Target, a CULT domain-containing protein from Desulfonatronovibrio: MFKTDPSSGSAAESATKNKNQEFTPEDYLICKACSTIITSESLAASINDSHRHVFVNPHGLVFEVRCFSKAMNISGLGPVTSEFSWFPGYSWQAVICAVCDTHLGWSYQSADNEVFFGFISDRLIARSKN

Starting nanobody: QVQLVESGGGLVQAGDSLRLSCAASGRTSSIAAMAWFRQAPGKEREFVAAIILVNGKTYYADSVRGRFTISKDNAKNTVNLRMNSLKSEDTAIYYCAATEGPDSQRSDLGQGRIYWGQGTQVTVSS

The site spans the target's strands and loops from V54 to F63, the F84–W86 loop, and a patch formed by L77, W92, A94, H103 and W106. The nanobody meets it mainly through its CDR3 loop. Numbering is sequential along each chain, and every swap is in the nanobody. All structures and outcomes here come from computation, and no affinity was measured.

In CDR1, A32 rests on target P58, and in CDR2, I52 rests on target H59. What is the predicted effect of A32G+I52N on binding?

Result: Positive, and this variant becomes the running best. G32 only grazes P58, while N52 stays against H59 and hydrogen-bonds to its backbone. An amide can satisfy exposed backbone as isoleucine cannot, which may explain the gain.

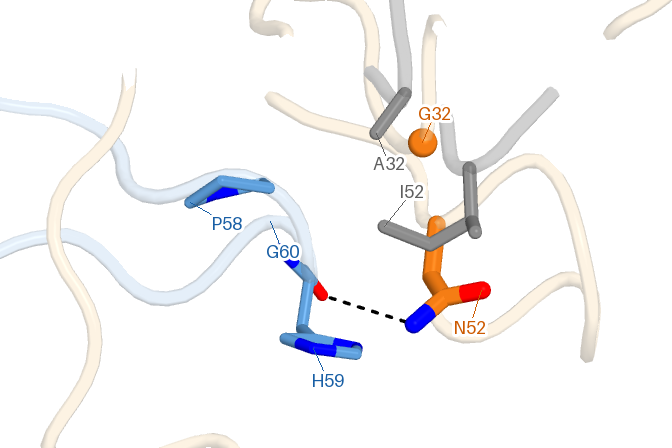
A32G+I52N beside target P58, H59 and G60, with old side chains gray, new ones orange and target residues blue. Each close-up shows one of several predicted models, with close polar atoms joined by dashes; only those that persist from model to model count as bonds in the text.

In CDR3, G110's backbone bonds to target N57, Q111 contacts and hydrogen-bonds around target W86, W92, W106 and Y108, and I114 skims target F55, V56 and W86. Would G110I+Q111P+I114M be expected to lose grip?

Result: No, its predicted grip tightens greatly, and all three swaps carry forward. I110 keeps the bond and reaches P58, P111 lies against W86 and W92, and M114 settles on F55 and V56. Together, the nonpolar contacts probably outweigh glutamine's lost hydrogen bonds.

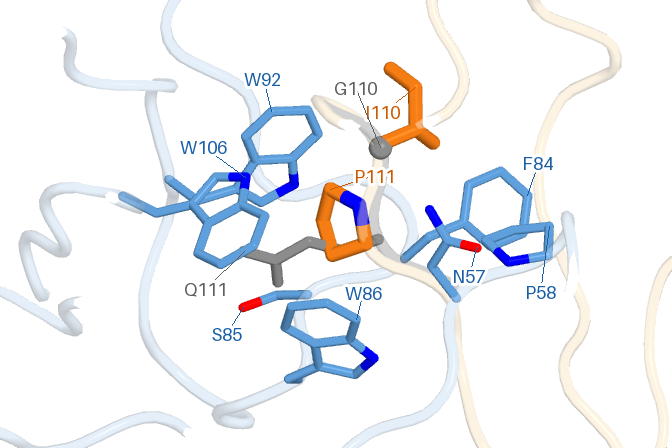
G110I+Q111P near target N57, P58, W86 and W92.

E100 leans on target F84, G112 makes backbone bonds to target F84 and W86, and M114 covers target F55 and V56. Does E100L+G112K+M114L leave predicted binding intact?

Result: No, it is severely impaired, and no reliable complex emerges. Lysine may not fit where glycine brings the backbone so close, but any of the three could be responsible.

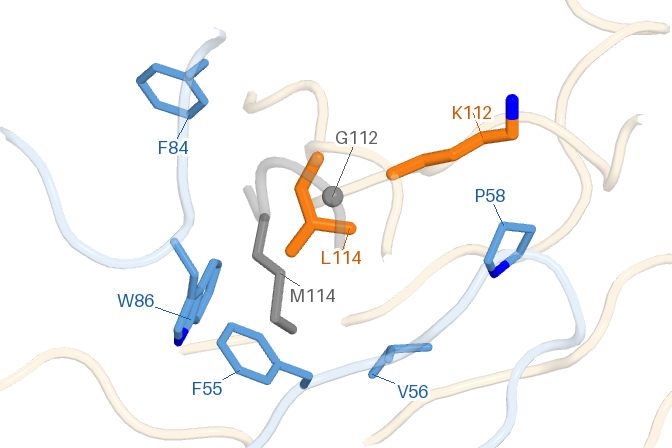
G112K+M114L with target F55, V56, F84 and W86.

A35 in CDR1 just reaches target V56, and S104 has a backbone bond to target H59. How does A35E+S104F affect predicted binding?

Result: Very negatively, leaving the binding position uncertain. Burying a charge beside nonpolar V56 is a plausible cost, as is phenylalanine's bulk.

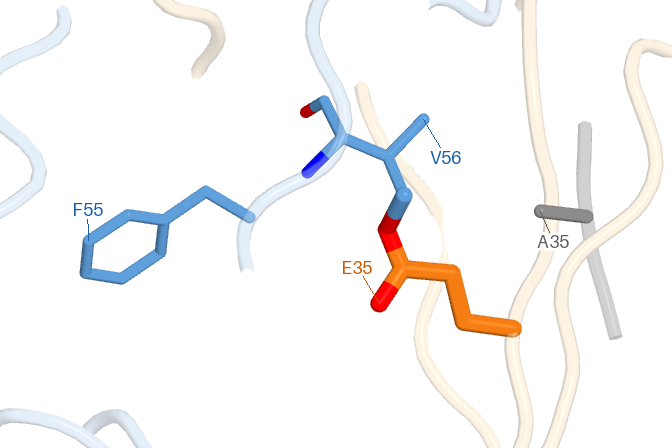
A35E beside target F55 and V56.

G101 brushes target P58 and F84, while I110 bonds to target N57 and touches P58. Would G101P+I110V lose grip in the model?

Result: Yes, it loosens greatly. P101 presses on P58, and V110 trades its contacts for W92. The nanobody's S104 and D108 also lose backbone bonds, so proline may be distorting the loop.

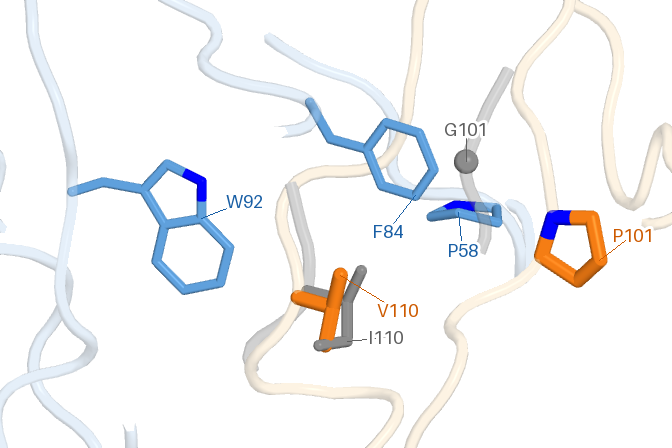
G101P+I110V near target P58, F84 and W92.

A33 in CDR1 sits on target P58. L109 nestles among target L77, A94 and H103, its backbone bonded to W106. Is binding predicted to survive A33G+L109V intact?

Result: No, it suffers badly. G33 meets P58 through a backbone bond, and V109 no longer reaches L77 or A94. Both side chains shrink, so lost nonpolar contact is a likely cause.

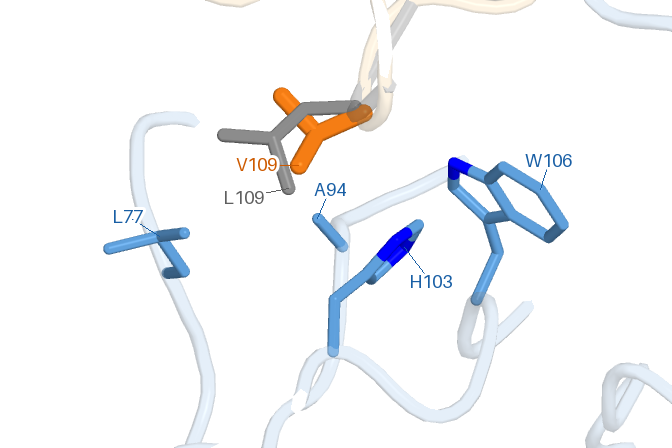
L109V among target L77, A94, H103 and W106.

Y59 in CDR2 lies over target G60 and L61, and G101 lightly touches target P58 and F84. What is the computed effect of Y59F+G101N?

Result: Strongly negative. F59 keeps tyrosine's contacts and N101 skims P58, but the nanobody's S104 and S107 lose backbone bonds to the target. Suspicion falls on position 101, where the loop may need glycine's flexibility.

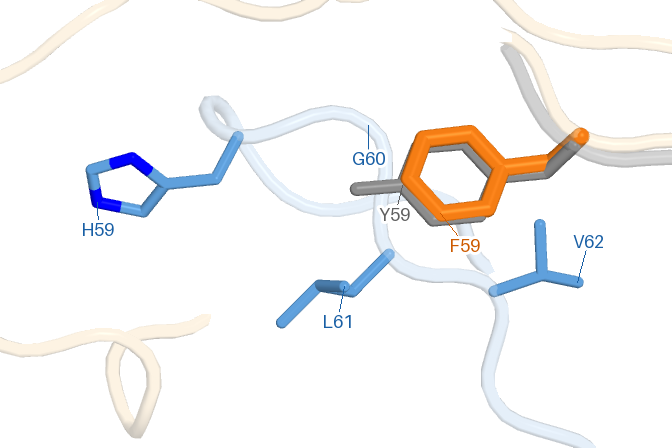
Y59F beside target G60 and L61.

P111 rests against target W86 and W92, and R113 grazes target F84. Would P111Y+R113G be predicted to lose grip?

Result: Yes, drastically, with no dependable placement on the target. Tyrosine may crowd the tryptophans, and losing proline while adding glycine could slacken the loop.

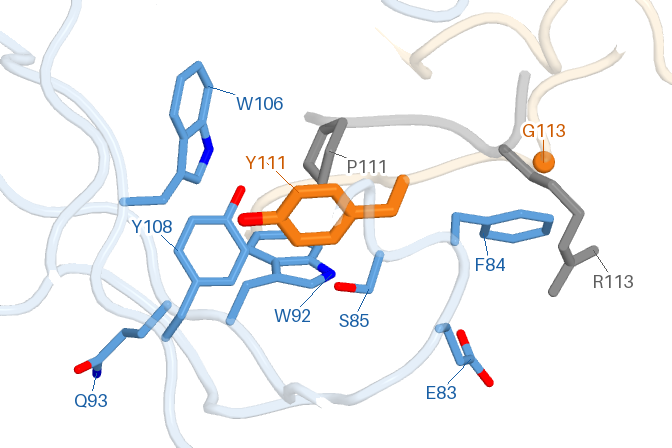
P111Y+R113G laid onto the running best's pose, near target F84, W92 and W106.

T99 touches target V56, N57 and P58 and hydrogen-bonds to V56's backbone. L109 contacts target L77, A94 and H103. Does T99V+L109F leave modelled binding intact?

Result: Yes, and it improves it, giving a new running best. V99 keeps the packing without the hydrogen bond, and F109 keeps leucine's partners. The ring may fill this patch better, though valine's fit beside V56 or the shifted contacts of nanobody D108 could also contribute.

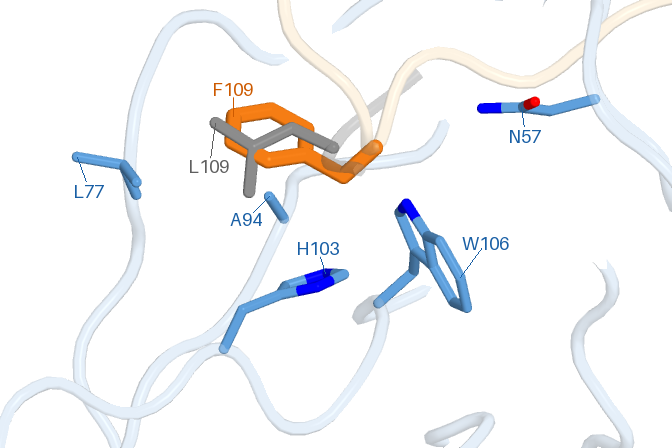
L109F among target L77, A94, H103 and W106.

F109 now occupies that patch, and I110's backbone bonds to target N57. What does F109R+I110G do to predicted binding?

Result: It is about neutral, and the running best stands. R109 loses A94 but still touches L77 and H103, and both positions keep their backbone bonds. Arginine's long stem may stand in for the ring.

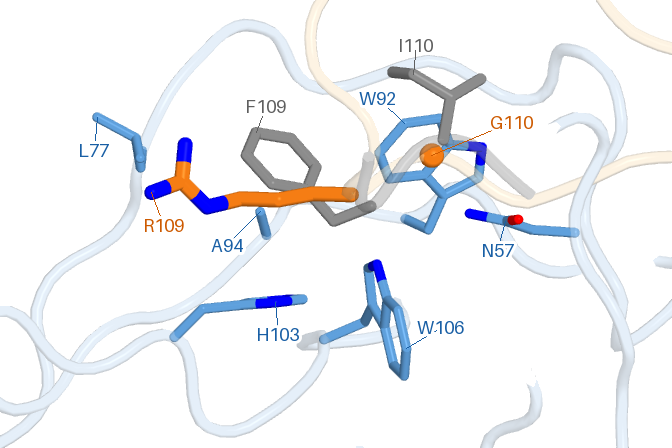
F109R+I110G near target N57, L77, H103 and W106.

G32 hardly reaches target P58, and R113 now lies against target F84. Would G32Y+R113Y lose its modelled grip?

Result: No, its grip tightens, and it becomes the running best. Y32 rests on P58 and Y113 on F84, while the nanobody's F109 gains W92. Aromatic rings pair well with proline and phenylalanine, so either tyrosine could be helping.

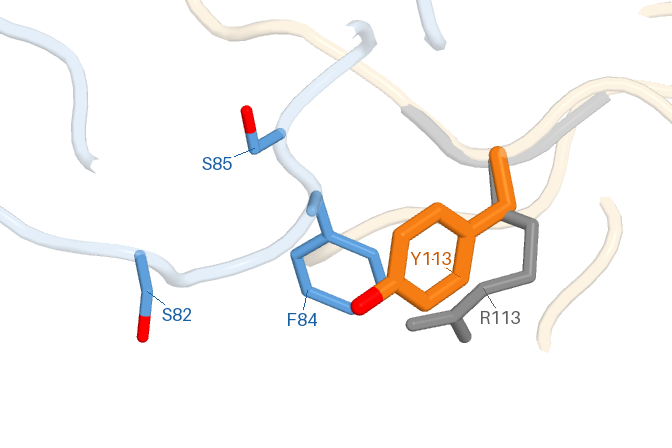
R113Y beside target S82, F84 and S85.

Y59 covers target G60 and L61, and S104's backbone bonds to target H59. Does Y59F+S104A leave expected binding intact?

Result: Yes, essentially untouched, and the running best stays. F59 keeps the same contacts, while A104 makes no lasting ones. Neither hydroxyl seems necessary, which further implicates G101N in the earlier Y59F+G101N loss.

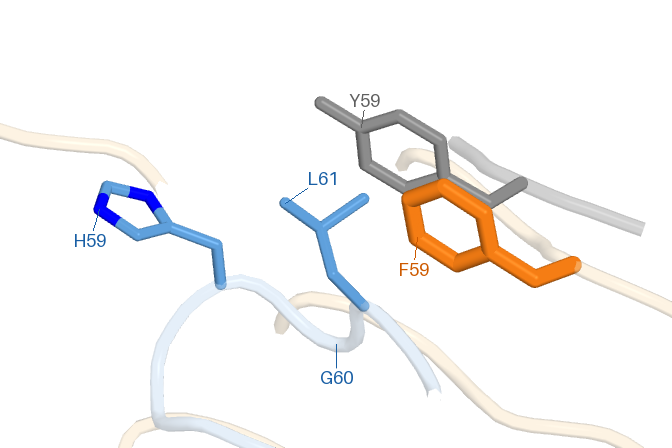
Y59F next to target H59, G60 and L61.

N52 hydrogen-bonds to the backbone of target H59, and Y59 lies on target G60 and L61. What is the predicted effect of N52S+Y59G?

Result: Roughly neutral, so neither swap is kept. S52 only brushes H59, and G59 loses steady contact. These CDR2 contacts appear dispensable by this stage.

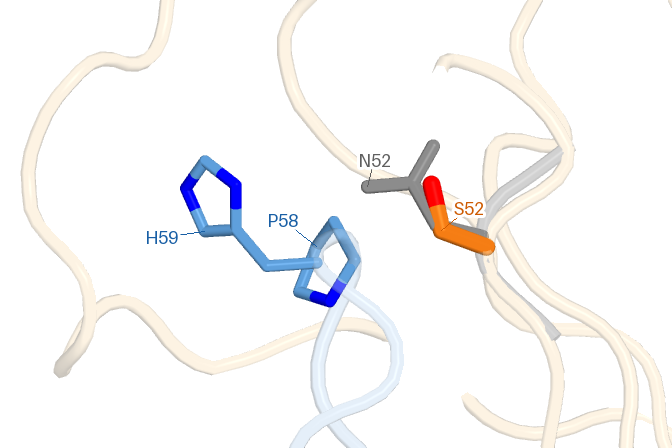
N52S beside target P58 and H59.

S107 and G112 make backbone bonds to target H59 and W86, respectively. Would S107Y+G112W be expected to lose grip?

Result: Yes, severely, and the model cannot place it reliably. Large rings probably lack room where the backbone runs so near the target.

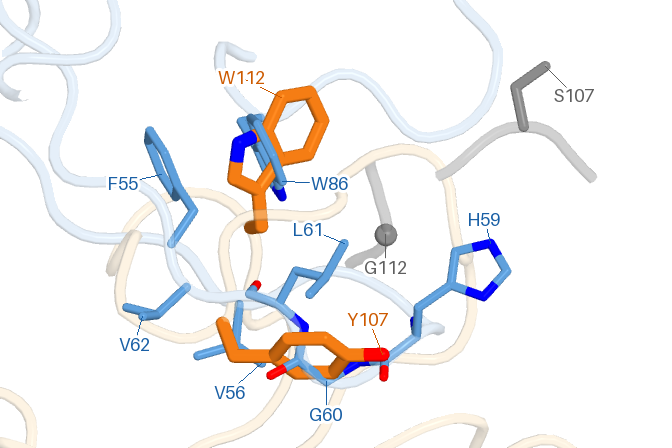
S107Y+G112W laid onto the running best's pose, near target V56, H59 and W86.

G101 skims target P58 and F84. D108 touches target L61, and its backbone bonds to target N57. Does G101A+D108G leave computed binding intact?

Result: No, it is greatly impaired. A101 presses on P58, G108 loses L61, and the nanobody's I110 loses its bond to N57. Even a methyl group at 101 may displace the loop, though D108G could share the blame.

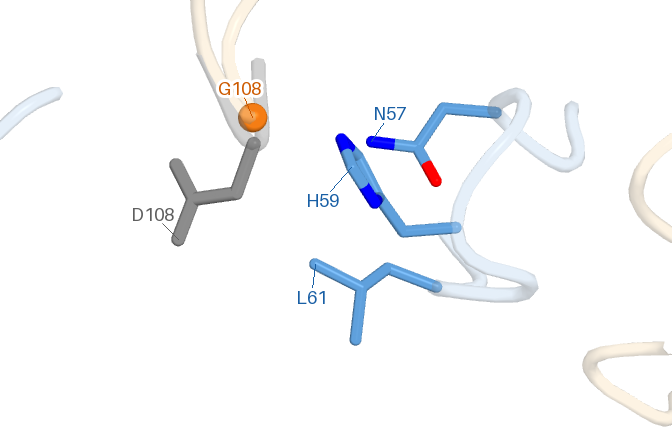
D108G near target N57, H59 and L61.

D108 contacts target N57 and L61, and Y113 rests on target F84. How does D108L+Y113Q affect modelled binding?

Result: Negatively. L108 keeps its contacts and adds H59, but Q113 scarcely reaches F84, and the nanobody's F109 loses W92. The missing ring at 113 may be the cost, although aspartate could also help shape the loop.

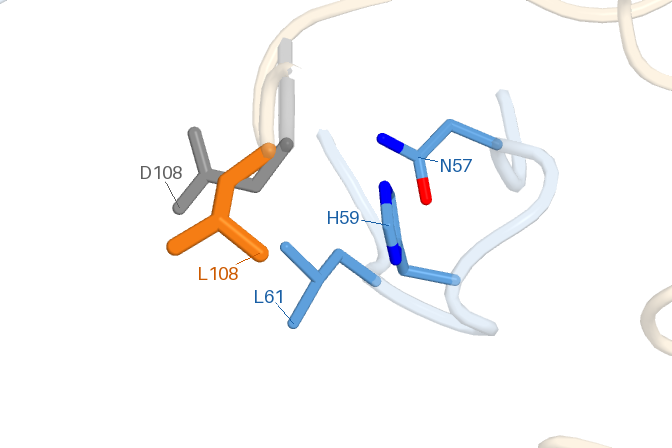
D108L near target N57, H59 and L61.

Y59 lies on target G60 and L61, while the backbones of R106 and G112 bond to target H59 and W86, respectively. Would Y59F+R106A+G112P lose grip in the prediction?

Result: Yes, greatly, with no trustworthy complex. Y59F was tolerated before, which points to the other swaps. Proline restricts the backbone and lacks its amide hydrogen, so it plausibly disrupts the pairing with W86.

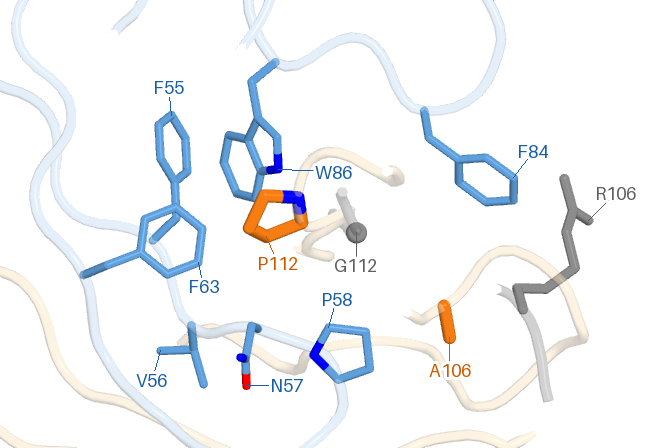
R106A+G112P with target N57, P58, F84 and W86.

A33 touches target P58, and G112's backbone bonds to target W86. Does A33S+G112Y leave predicted binding intact?

Result: No, it is badly impaired, and no convincing pose forms. Serine adds polarity beside P58, but the stronger pattern is that every variant replacing G112 loses its placement, suggesting there is no room for a side chain.

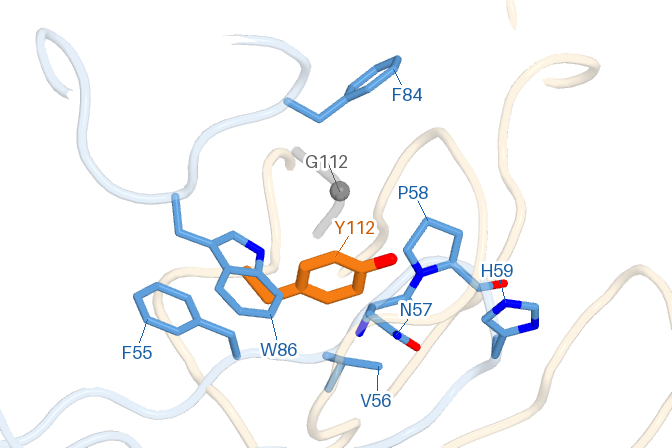
A33S+G112Y's tyrosine, laid onto the running best's pose, near target V56, F84 and W86.

The best design overall is the one reached with G32Y+R113Y. It differs from the start by A32Y+I52N+T99V+L109F+G110I+Q111P+R113Y+I114M, and is predicted to bind far better, with a confidently modelled interface.

Final nanobody: QVQLVESGGGLVQAGDSLRLSCAASGRTSSIYAMAWFRQAPGKEREFVAAINLVNGKTYYADSVRGRFTISKDNAKNTVNLRMNSLKSEDTAIYYCAAVEGPDSQRSDFIPGYMYWGQGTQVTVSS

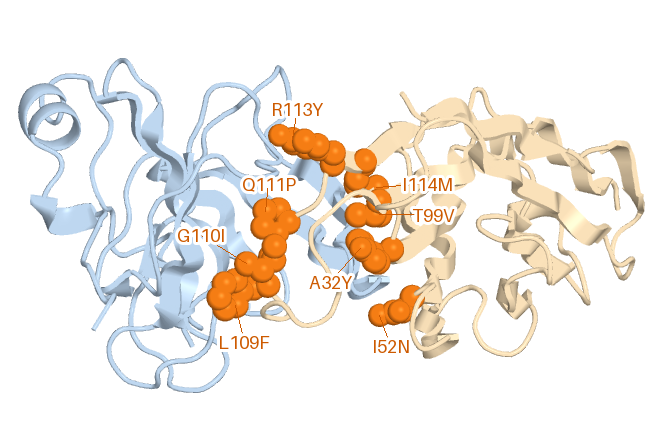
The final complex, with the target pale blue, the nanobody pale orange and side chains that differ from the start as orange spheres.

Against this target, the predictions favor a CDR3 whose backbone bonds to target N57, H59, W86 and W106, surrounded by nonpolar contacts. They favor a long or aromatic side chain at nanobody position 109 for the L77, A94 and H103 patch, proline at 111 against W86 and W92, and methionine at 114 over F55 and V56. Tyrosines at 32 and 113 suit target P58 and F84, and valine at 99 joins framework F37 and F47 around target V56. Positions 52, 59 and 110 look more forgiving.

The predictions argue most consistently against replacing G101 or G112. They also favor keeping A33 and D108, and avoiding a short side chain at 109, a charge at 35 and bulky rings at 104, 107 or 111. Because the swaps always came in combination, each of these preferences is an inference.